Interviewer: A tryptophan sits on a strand of this target, the head decoration protein of Sphingobium yanoikuyae, facing a nanobody.

Target sequence: MNDLAPLMTDTIGAWVKPYKRTATGMPIKGDVITYSAHITYAPDMRRSQVPGASSTVLTAPAATVWLVDHPGIVAVGDIFTLPDGSDLKAARTERRSNGINTITKVFLS

Starting nanobody: EVQLVESGGGLVQAGGSLRLSCVASGITLENDLLAWYRQPPGNERDWVATIHETELNYADSVKGRFTVSRDNAKNTLYLQMNSLEPEDTATYYCWDLDEVIWGQGTLVTVSS

In silico complex, binder last:
Amino acid sequence: MNDLAPLMTDTIGAWVKPYKRTATGMPIKGDVITYSAHITYAPDMRRSQVPGASSTVLTAPAATVWLVDHPGIVAVGDIFTLPDGSDLKAARTERRSNGINTITKVFLS
Amino acid sequence: EVQLVESGGGLVQAGGSLRLSCVASGITLENDLLAWYRQPPGNERDWVATIHETELNYADSVKGRFTVSRDNAKNTLYLQMNSLEPEDTATYYCWDLDEVIWGQGTLVTVSS
Repeated sequence: MNDLAPLMTDTIGAWVKPYKRTATGMPIKGDVITYSAHITYAPDMRRSQVPGASSTVLTAPAATVWLVDHPGIVAVGDIFTLPDGSDLKAARTERRSNGINTITKVFLS
Repeated sequence: EVQLVESGGGLVQAGGSLRLSCVASGITLENDLLAWYRQPPGNERDWVATIHETELNYADSVKGRFTVSRDNAKNTLYLQMNSLEPEDTATYYCWDLDEVIWGQGTLVTVSS
């Protein structure tokens, strides 16, 4: 029981390191490698139930990504382009294996 | 000990309904990406549905007929299956992707 590909209904783009940077040190988008992934997004009101604060996400990630048998190590600060075109950084990563498949979970902000 | 245990399978006539349960022990389901898979007799495993927090996704073949849900107090994942068809006959498995573990399965047989 090890076919996880059908769960990966999304595509995410990993920016290829090392990044080019502006004179002020901001990363510039270069080559991007796409991977199959599962992505969920934080709802606007998850951290706040008060009207007028619906877009505030105080401690939850903007998106969570699951990658199956991902070939590399995702580090904090790594930049990804999501299907909607937004660019987010890995704030936290987790990796777990059952000896057959390895799942990399990435919390993007 | 960490395990997932599926139940609720059985024999049902086409057009009928069943609710499957997946009870977790040793782990907490609340924040994990959870999935239902099924394996028809003699065929490969098919993805059925996922749930993470409030986001739900379904395979095209079950949309509108199946509903996935989670009861955090009971640490249990559910699959409500309505309008069952003979093609839904399979062993159904629950999966916790974060823990990379799945259960033993429960058999659903849909007769015409």

What surrounds that tryptophan?

Designer: It is Trp66, numbering sequentially along each chain rather than by an antibody scheme. All structures and binding outcomes here come from computation, not measurement. The target's His38 and Thr40 lie nearby, facing the binder's CDR1 and CDR2 loops. CDR3 reaches target Arg96, Ile103 and Lys105, while the binder's framework meets the target's N-terminal stretch, including helical Leu7. Each variant mutates the binder and is compared with the best design so far.

Interviewer: What happens with p.Leu33Ala in CDR1 and p.His52Tyr in CDR2?

Designer: Predicted binding is much weaker. Binder Leu33 rests against target His38 and Trp66, while binder His52 touches Trp66 and hydrogen-bonds to Thr40. The variant has no reliable placement, so its contacts are unknown. Alanine may leave a gap, but the two effects cannot be separated.

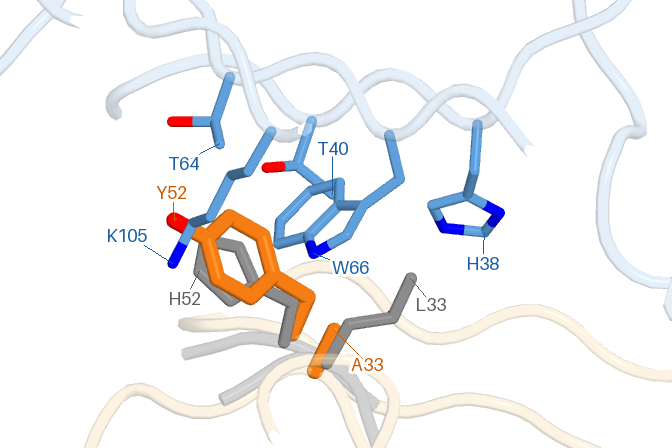
Mutations p.His52Tyr and p.Leu33Ala, overlaid on the earlier pose near target His38, Thr40 and Trp66, with old side chains gray, new ones orange and target residues blue. Dashes in these pictures mark polar contacts in a single prediction; only those that persist from model to model count as bonds in the text.

Interviewer: And p.Glu55Met in CDR2 with p.Val100Tyr in CDR3?

Designer: Predicted affinity decreases. Binder Glu55 lies against target Thr40, and binder Val100 nestles among Arg96, Asn98 and Ile103. No dependable pose emerges. Tyrosine may be too bulky there, though losing the glutamate could also matter.

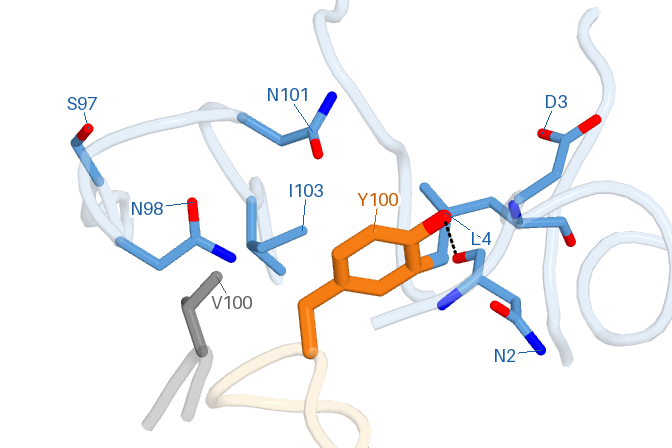
Mutation p.Val100Tyr near target Ser97, Asn98 and Ile103.

Interviewer: What about p.His52Trp alone?

Designer: Predicted affinity decreases sharply, and the complex becomes uncertain. Histidine fits against target Thr40 and Trp66; I infer that the larger double ring fits poorly or cannot replace its hydrogen bond.

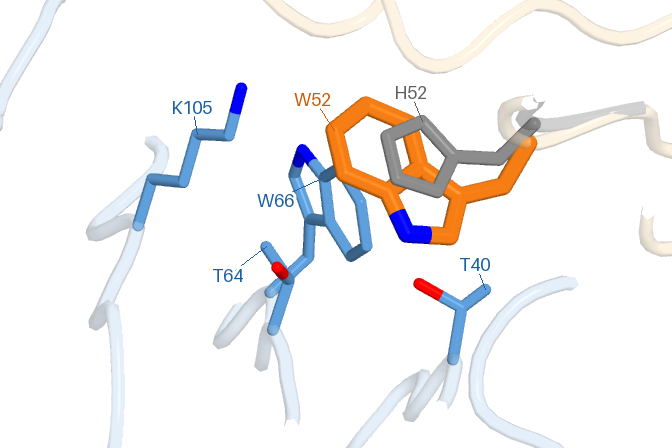
Mutation p.His52Trp, overlaid on the earlier pose beside target Thr40 and Trp66.

Interviewer: How does p.Leu97Val in CDR3 fare?

Designer: Predicted binding is stronger, making this the best design so far. Leucine touches target Leu7 and Trp66, whereas valine meets Leu4 and Ile103. Binder Arg45 also gains a salt bridge to target Asp3. The shorter side chain, still hydrophobic, may let the surfaces settle together differently.

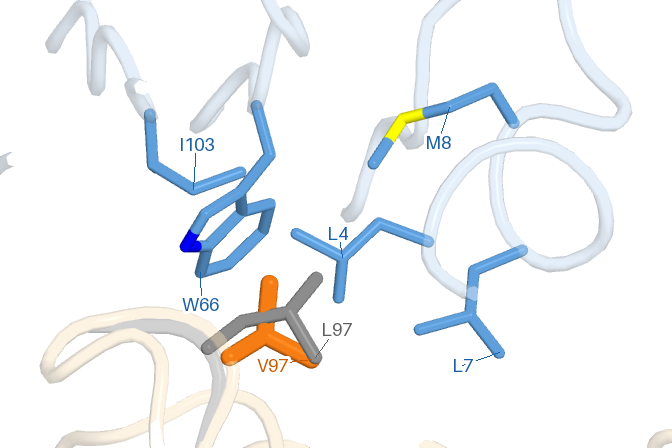
Mutation p.Leu97Val among target Leu4, Leu7, Trp66 and Ile103.

Interviewer: With Val97 kept, what do p.Leu33Phe, p.His52Tyr and p.Glu53Gln do?

Designer: Predicted affinity increases, and all three carry forward. Binder Phe33 keeps target His38 and Trp66 and also reaches Leu7, which binder Ala35 largely releases. Binder Tyr52 lies against Thr40 and Trp66 without histidine's hydrogen bond, while binder Glu55 now hydrogen-bonds to His38 and Thr40. Position 53, in CDR2, has no lasting contact either way. Aromatic rings plausibly suit the target's rings, but no single mutation can take the credit.

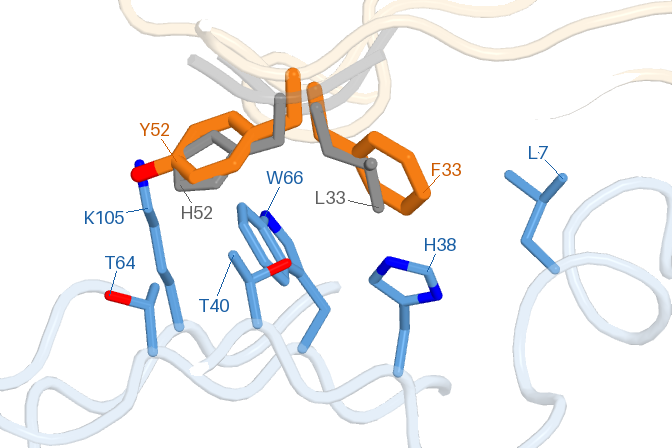
Mutations p.His52Tyr and p.Leu33Phe beside target Leu7, His38, Thr40 and Trp66.

Interviewer: Take p.Asn31Leu in CDR1, p.Tyr52Phe, and p.Asp98Thr in CDR3.

Designer: Predicted binding is far weaker, with no trustworthy pose. Binder Asn31 only grazes target Lys105, but binder Asp98 forms a salt bridge with it and hydrogen-bonds to Trp66. Threonine lacks that charge, a possible cause, although position 52 also loses its hydroxyl.

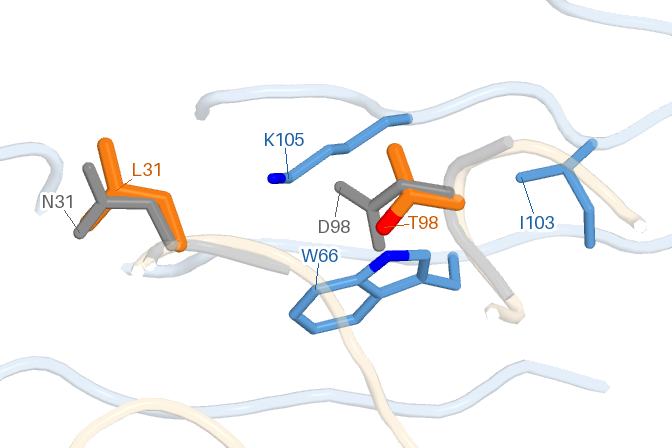
Mutations p.Asp98Thr and p.Asn31Leu, overlaid on the earlier pose near target Trp66 and Lys105.

Interviewer: What if p.Tyr52His and p.Val97Leu restore two starting residues?

Designer: Predicted affinity decreases greatly. Binder Tyr52 covers target Thr40 and Trp66, and binder Val97 meets Leu4 and Ile103; their replacements yield no clear placement. Since both work in the starting model, their fit may depend on neighbours such as binder Phe33.

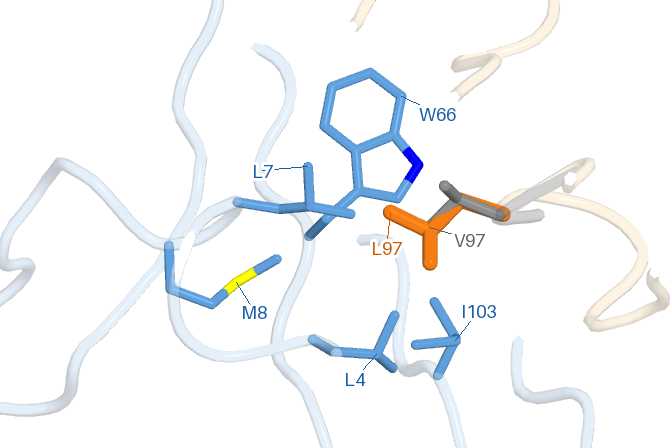
Mutation p.Val97Leu near target Leu4, Trp66 and Ile103.

Interviewer: And p.Tyr52Asn, p.Val97Leu and p.Glu99Ile?

Designer: Again predicted binding is much weaker, and the pose is unresolved. Asparagine removes the ring beside target Trp66, leucine adds length near Ile103, and isoleucine cannot keep binder Glu99's salt bridge from CDR3 to target Arg96. Any of these could contribute.

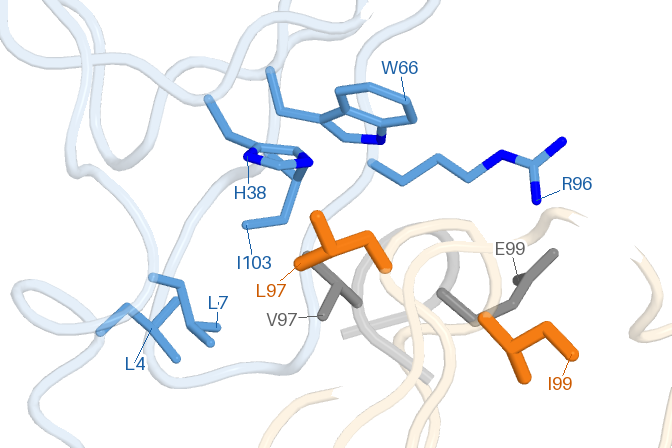
Mutations p.Val97Leu and p.Glu99Ile near target Trp66, Arg96 and Ile103.

Interviewer: How about p.Tyr52Phe, p.Asp98Gly and p.Glu99Tyr?

Designer: Predicted affinity decreases steeply. The binder gives up the acids that pair with target Lys105 and Arg96, along with the hydroxyl near Thr40, and no convincing complex forms. Glycine may also loosen CDR3.

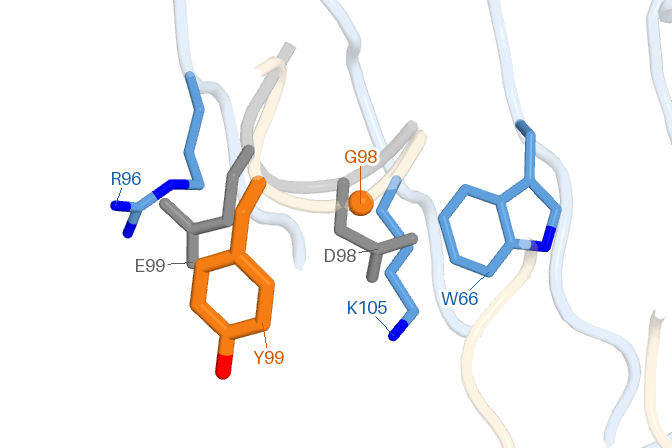
Mutations p.Asp98Gly and p.Glu99Tyr facing target Trp66, Arg96 and Lys105.

Interviewer: What comes of p.Trp95Leu and p.Glu99Gln, both in CDR3?

Designer: Predicted binding is much stronger, so this becomes the best design so far. Binder Trp95 presses against target Asp3 and Leu4, while leucine just brushes Leu4 and Leu7. In the binder's framework, Trp47 gains contact with target Pro6 and Trp102 with Leu4, which binder Val97 leaves. Binder Gln99 lies along target Arg96, trading the salt bridge for a hydrogen bond. Less bulk at 95 may let the target's N-terminal stretch sit better, but neither mutation is isolated.

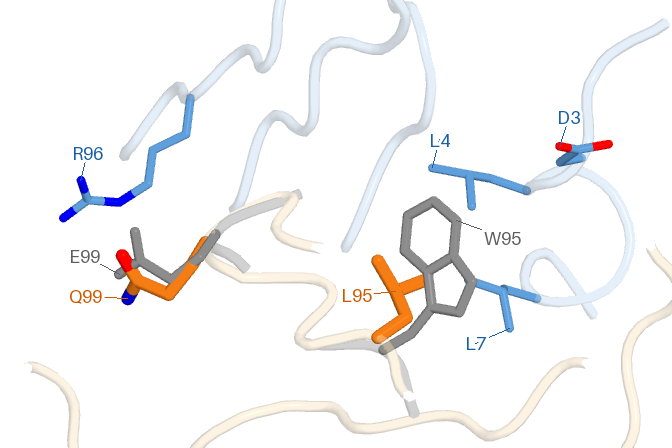
Mutations p.Trp95Leu and p.Glu99Gln with target Asp3, Leu4, Leu7 and Arg96.

Interviewer: From there, what about p.Phe33Val and p.Ala35Met in CDR1?

Designer: Predicted affinity decreases markedly, leaving the pose in doubt. Binder Phe33 spans target Leu7, His38 and Trp66, and binder Ala35 skims Leu7. Valine probably cannot cover that span, and methionine may crowd Leu7.

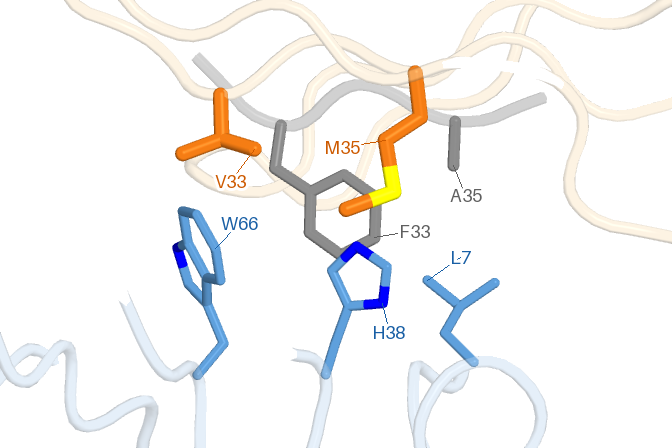
Mutations p.Phe33Val and p.Ala35Met near target Leu7, His38 and Trp66.

Interviewer: And p.Phe33Tyr, p.Leu95Phe and p.Asp98Leu?

Designer: Predicted binding is far weaker. The variant adds a hydroxyl to the ring against target His38 and Trp66, returns bulk near Leu4, and removes the charge paired with Lys105. Without a credible pose, I cannot say which matters most.

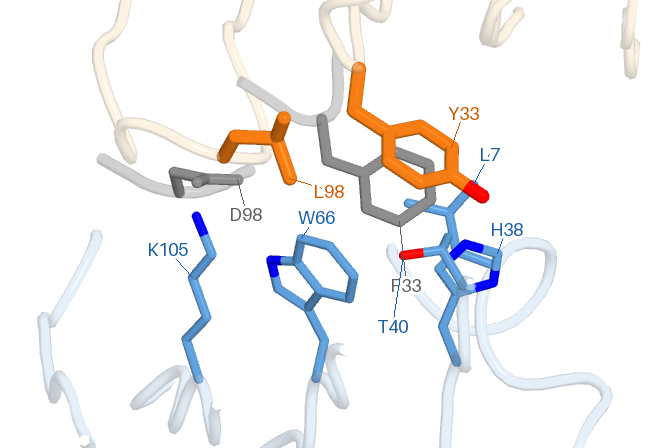
Mutations p.Asp98Leu and p.Phe33Tyr beside target His38, Trp66 and Lys105.

Interviewer: What do p.Asn31Thr, p.Tyr52Pro and p.Leu95Thr give?

Designer: A large decrease in predicted affinity. Proline loses tyrosine's contact with target Trp66 and only skims His38 and Thr40, and binder Glu55 loses its hydrogen bonds to those two. Neither threonine holds a contact, and binder Val97 leaves target Leu7. Gains elsewhere, including binder Ala35 against Leu7, apparently cannot offset what looks like a disrupted CDR2.

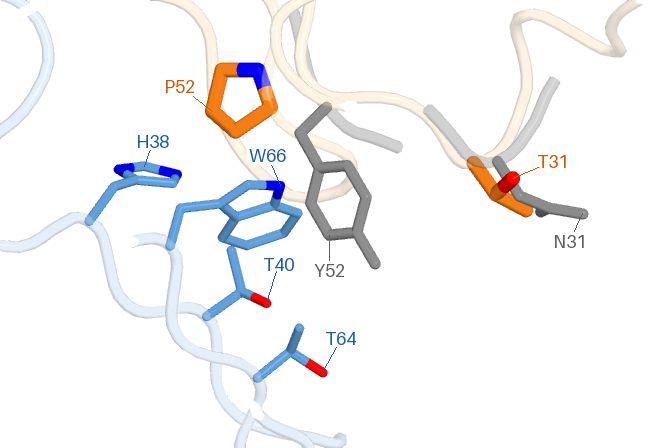
Mutations p.Tyr52Pro and p.Asn31Thr near target His38, Thr40 and Trp66.

Interviewer: Consider p.Phe33Ala with p.Gln99Glu.

Designer: Predicted binding is much weaker, with no settled placement. Glutamate could in principle pair with target Arg96, glutamine's partner, so I suspect the missing ring against Leu7, His38 and Trp66. That remains an inference.

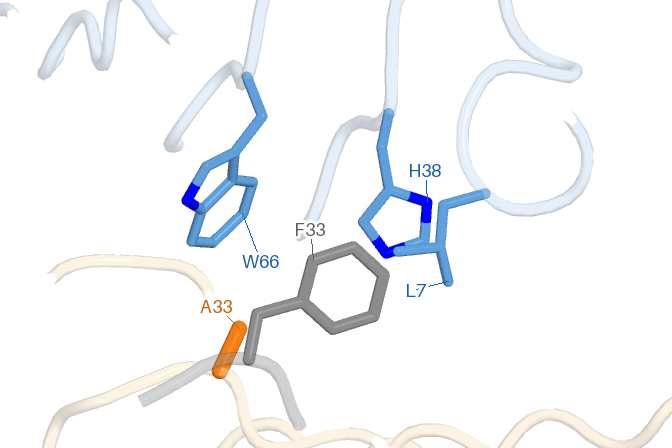
Mutation p.Phe33Ala facing target Leu7, His38 and Trp66.

Interviewer: What about p.Phe33Leu, with p.Thr50Ser in CDR2?

Designer: Predicted affinity decreases. Leucine keeps target His38 and Trp66 but misses Leu7, which serine, like threonine, only grazes. Binder Trp102 loses target Leu4, though binder Leu95 moves against it and binder Asn31 gains a backbone hydrogen bond with Lys105. Phenylalanine's longer reach seems useful.

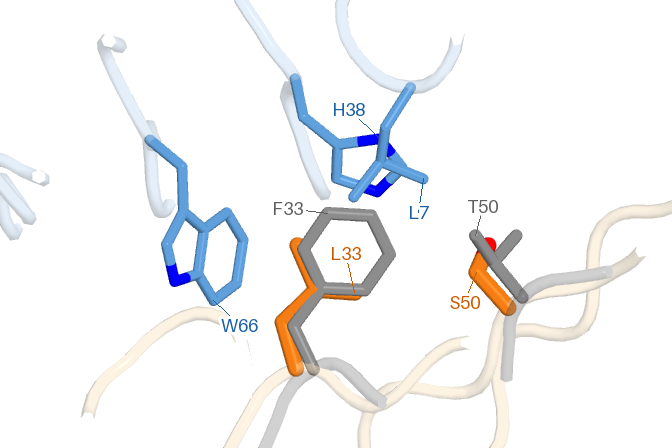
Mutations p.Phe33Leu and p.Thr50Ser near target Leu7, His38 and Trp66.

Interviewer: And p.Phe33Ala, p.Val97Leu and p.Val100Ile?

Designer: Predicted binding is weaker. Binder Leu97 adds target Trp66 to valine's Leu7 and Ile103, binder Ile100 adds Ser97 and Thr102, and binder Tyr37 gains hydrogen bonds to the target's backbone. But binder Ala33 retains only Trp66, and binder Glu55 loses its bonds to His38 and Thr40. New contacts evidently need not repay losses around His38.

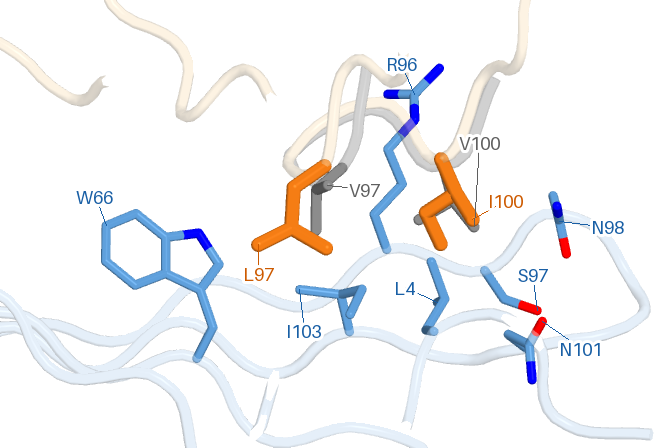
Mutations p.Val100Ile and p.Val97Leu among target Trp66, Arg96, Asn98 and Ile103.

Interviewer: How do p.Asn31Arg, p.Val97Leu and p.Asp98Ala compare?

Designer: Predicted affinity decreases. Binder Ala98 touches target Trp66 but loses aspartate's hydrogen bond to it and the salt bridge to Lys105. Binder Gln99 loses its hydrogen bond to target Arg96, and the new arginine finds no stable partner. Binder Leu97 reaches Trp66 and binder Tyr52 hydrogen-bonds to it, seemingly without making up the difference.

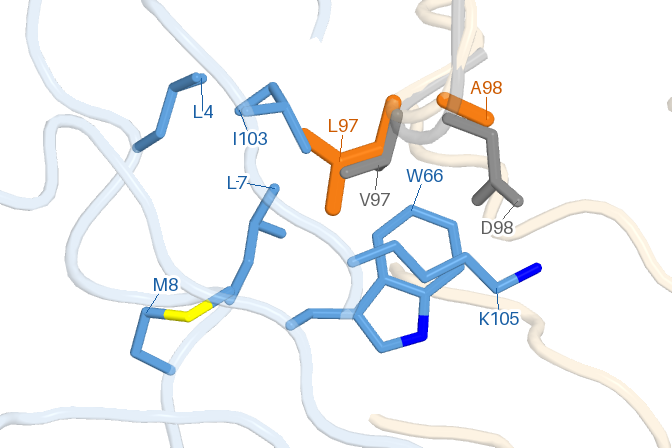
Mutations p.Val97Leu and p.Asp98Ala near target Leu7, Trp66 and Lys105.

Interviewer: What happens with p.Asp98Glu and p.Val100Arg?

Designer: Predicted binding is far weaker, and the arrangement is uncertain. Glutamate keeps the charge but may overshoot target Trp66 and Lys105. Arginine replaces a compact valine next to target Arg96, where like charges could repel.

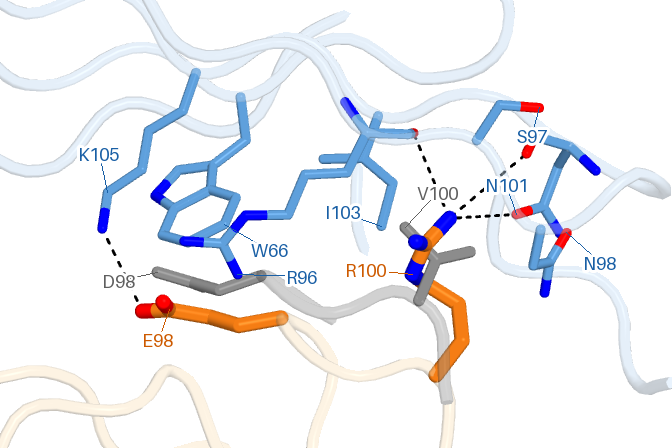
Mutations p.Val100Arg and p.Asp98Glu near target Trp66, Arg96 and Lys105.

Interviewer: And p.Phe33Leu, p.Tyr52Arg and p.Asp98Glu?

Designer: Predicted affinity decreases strongly. All three original residues contact target Trp66, and the variant swaps out both rings while lengthening the acid. No firm pose remains to show which change matters.

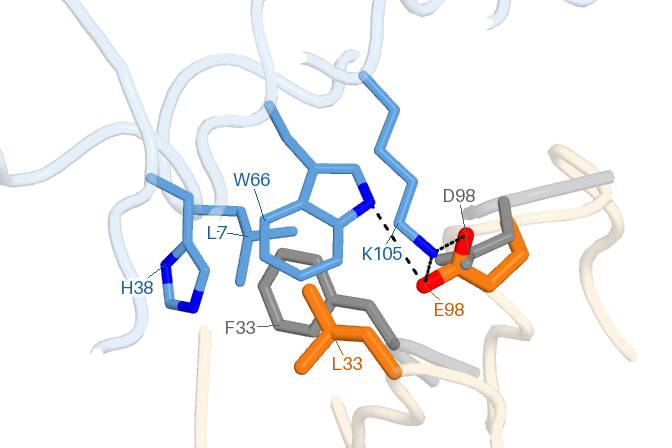
Mutations p.Asp98Glu and p.Phe33Leu around target His38, Trp66 and Lys105.

Interviewer: Which design is best overall?

Designer: The one carrying p.Leu33Phe, p.His52Tyr, p.Glu53Gln, p.Trp95Leu, p.Leu97Val and p.Glu99Gln. Its predicted binding is much stronger than the starting nanobody's, and its interface is modelled with confidence.

Final sequence: EVQLVESGGGLVQAGGSLRLSCVASGITLENDFLAWYRQPPGNERDWVATIYQTELNYADSVKGRFTVSRDNAKNTLYLQMNSLEPEDTATYYCLDVDQVIWGQGTLVTVSS

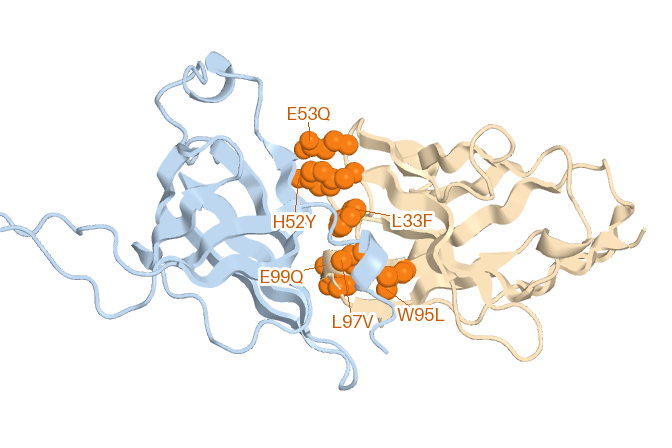
The whole final complex, with the target pale blue, the binder pale orange and side chains that differ from the start as orange spheres.

Interviewer: So what does this target want from a binder?

Designer: The predictions favor surrounding target Trp66 with binder Phe33, which also reaches Leu7 and His38, binder Tyr52 against Thr40, and binder Asp98, a short acid that also pairs with Lys105. Binder Glu55 supplies hydrogen bonds to target His38 and Thr40.

In CDR3, they favor modest hydrophobic side chains: Val97 between target Leu7 and Ile103, Val100 beside Asn98 and Ile103, and leucine at 95. Neutral, polar Gln99 serves against target Arg96, so a salt bridge there appears dispensable. The binder's framework, including Tyr37, Trp47 and Trp102, holds the target's N-terminal stretch.

They disfavor tryptophan at binder position 52 and, with less certainty because the mutations come in groups, shrinking Phe33, replacing Tyr52 or Asp98, and putting large or positively charged side chains at 100.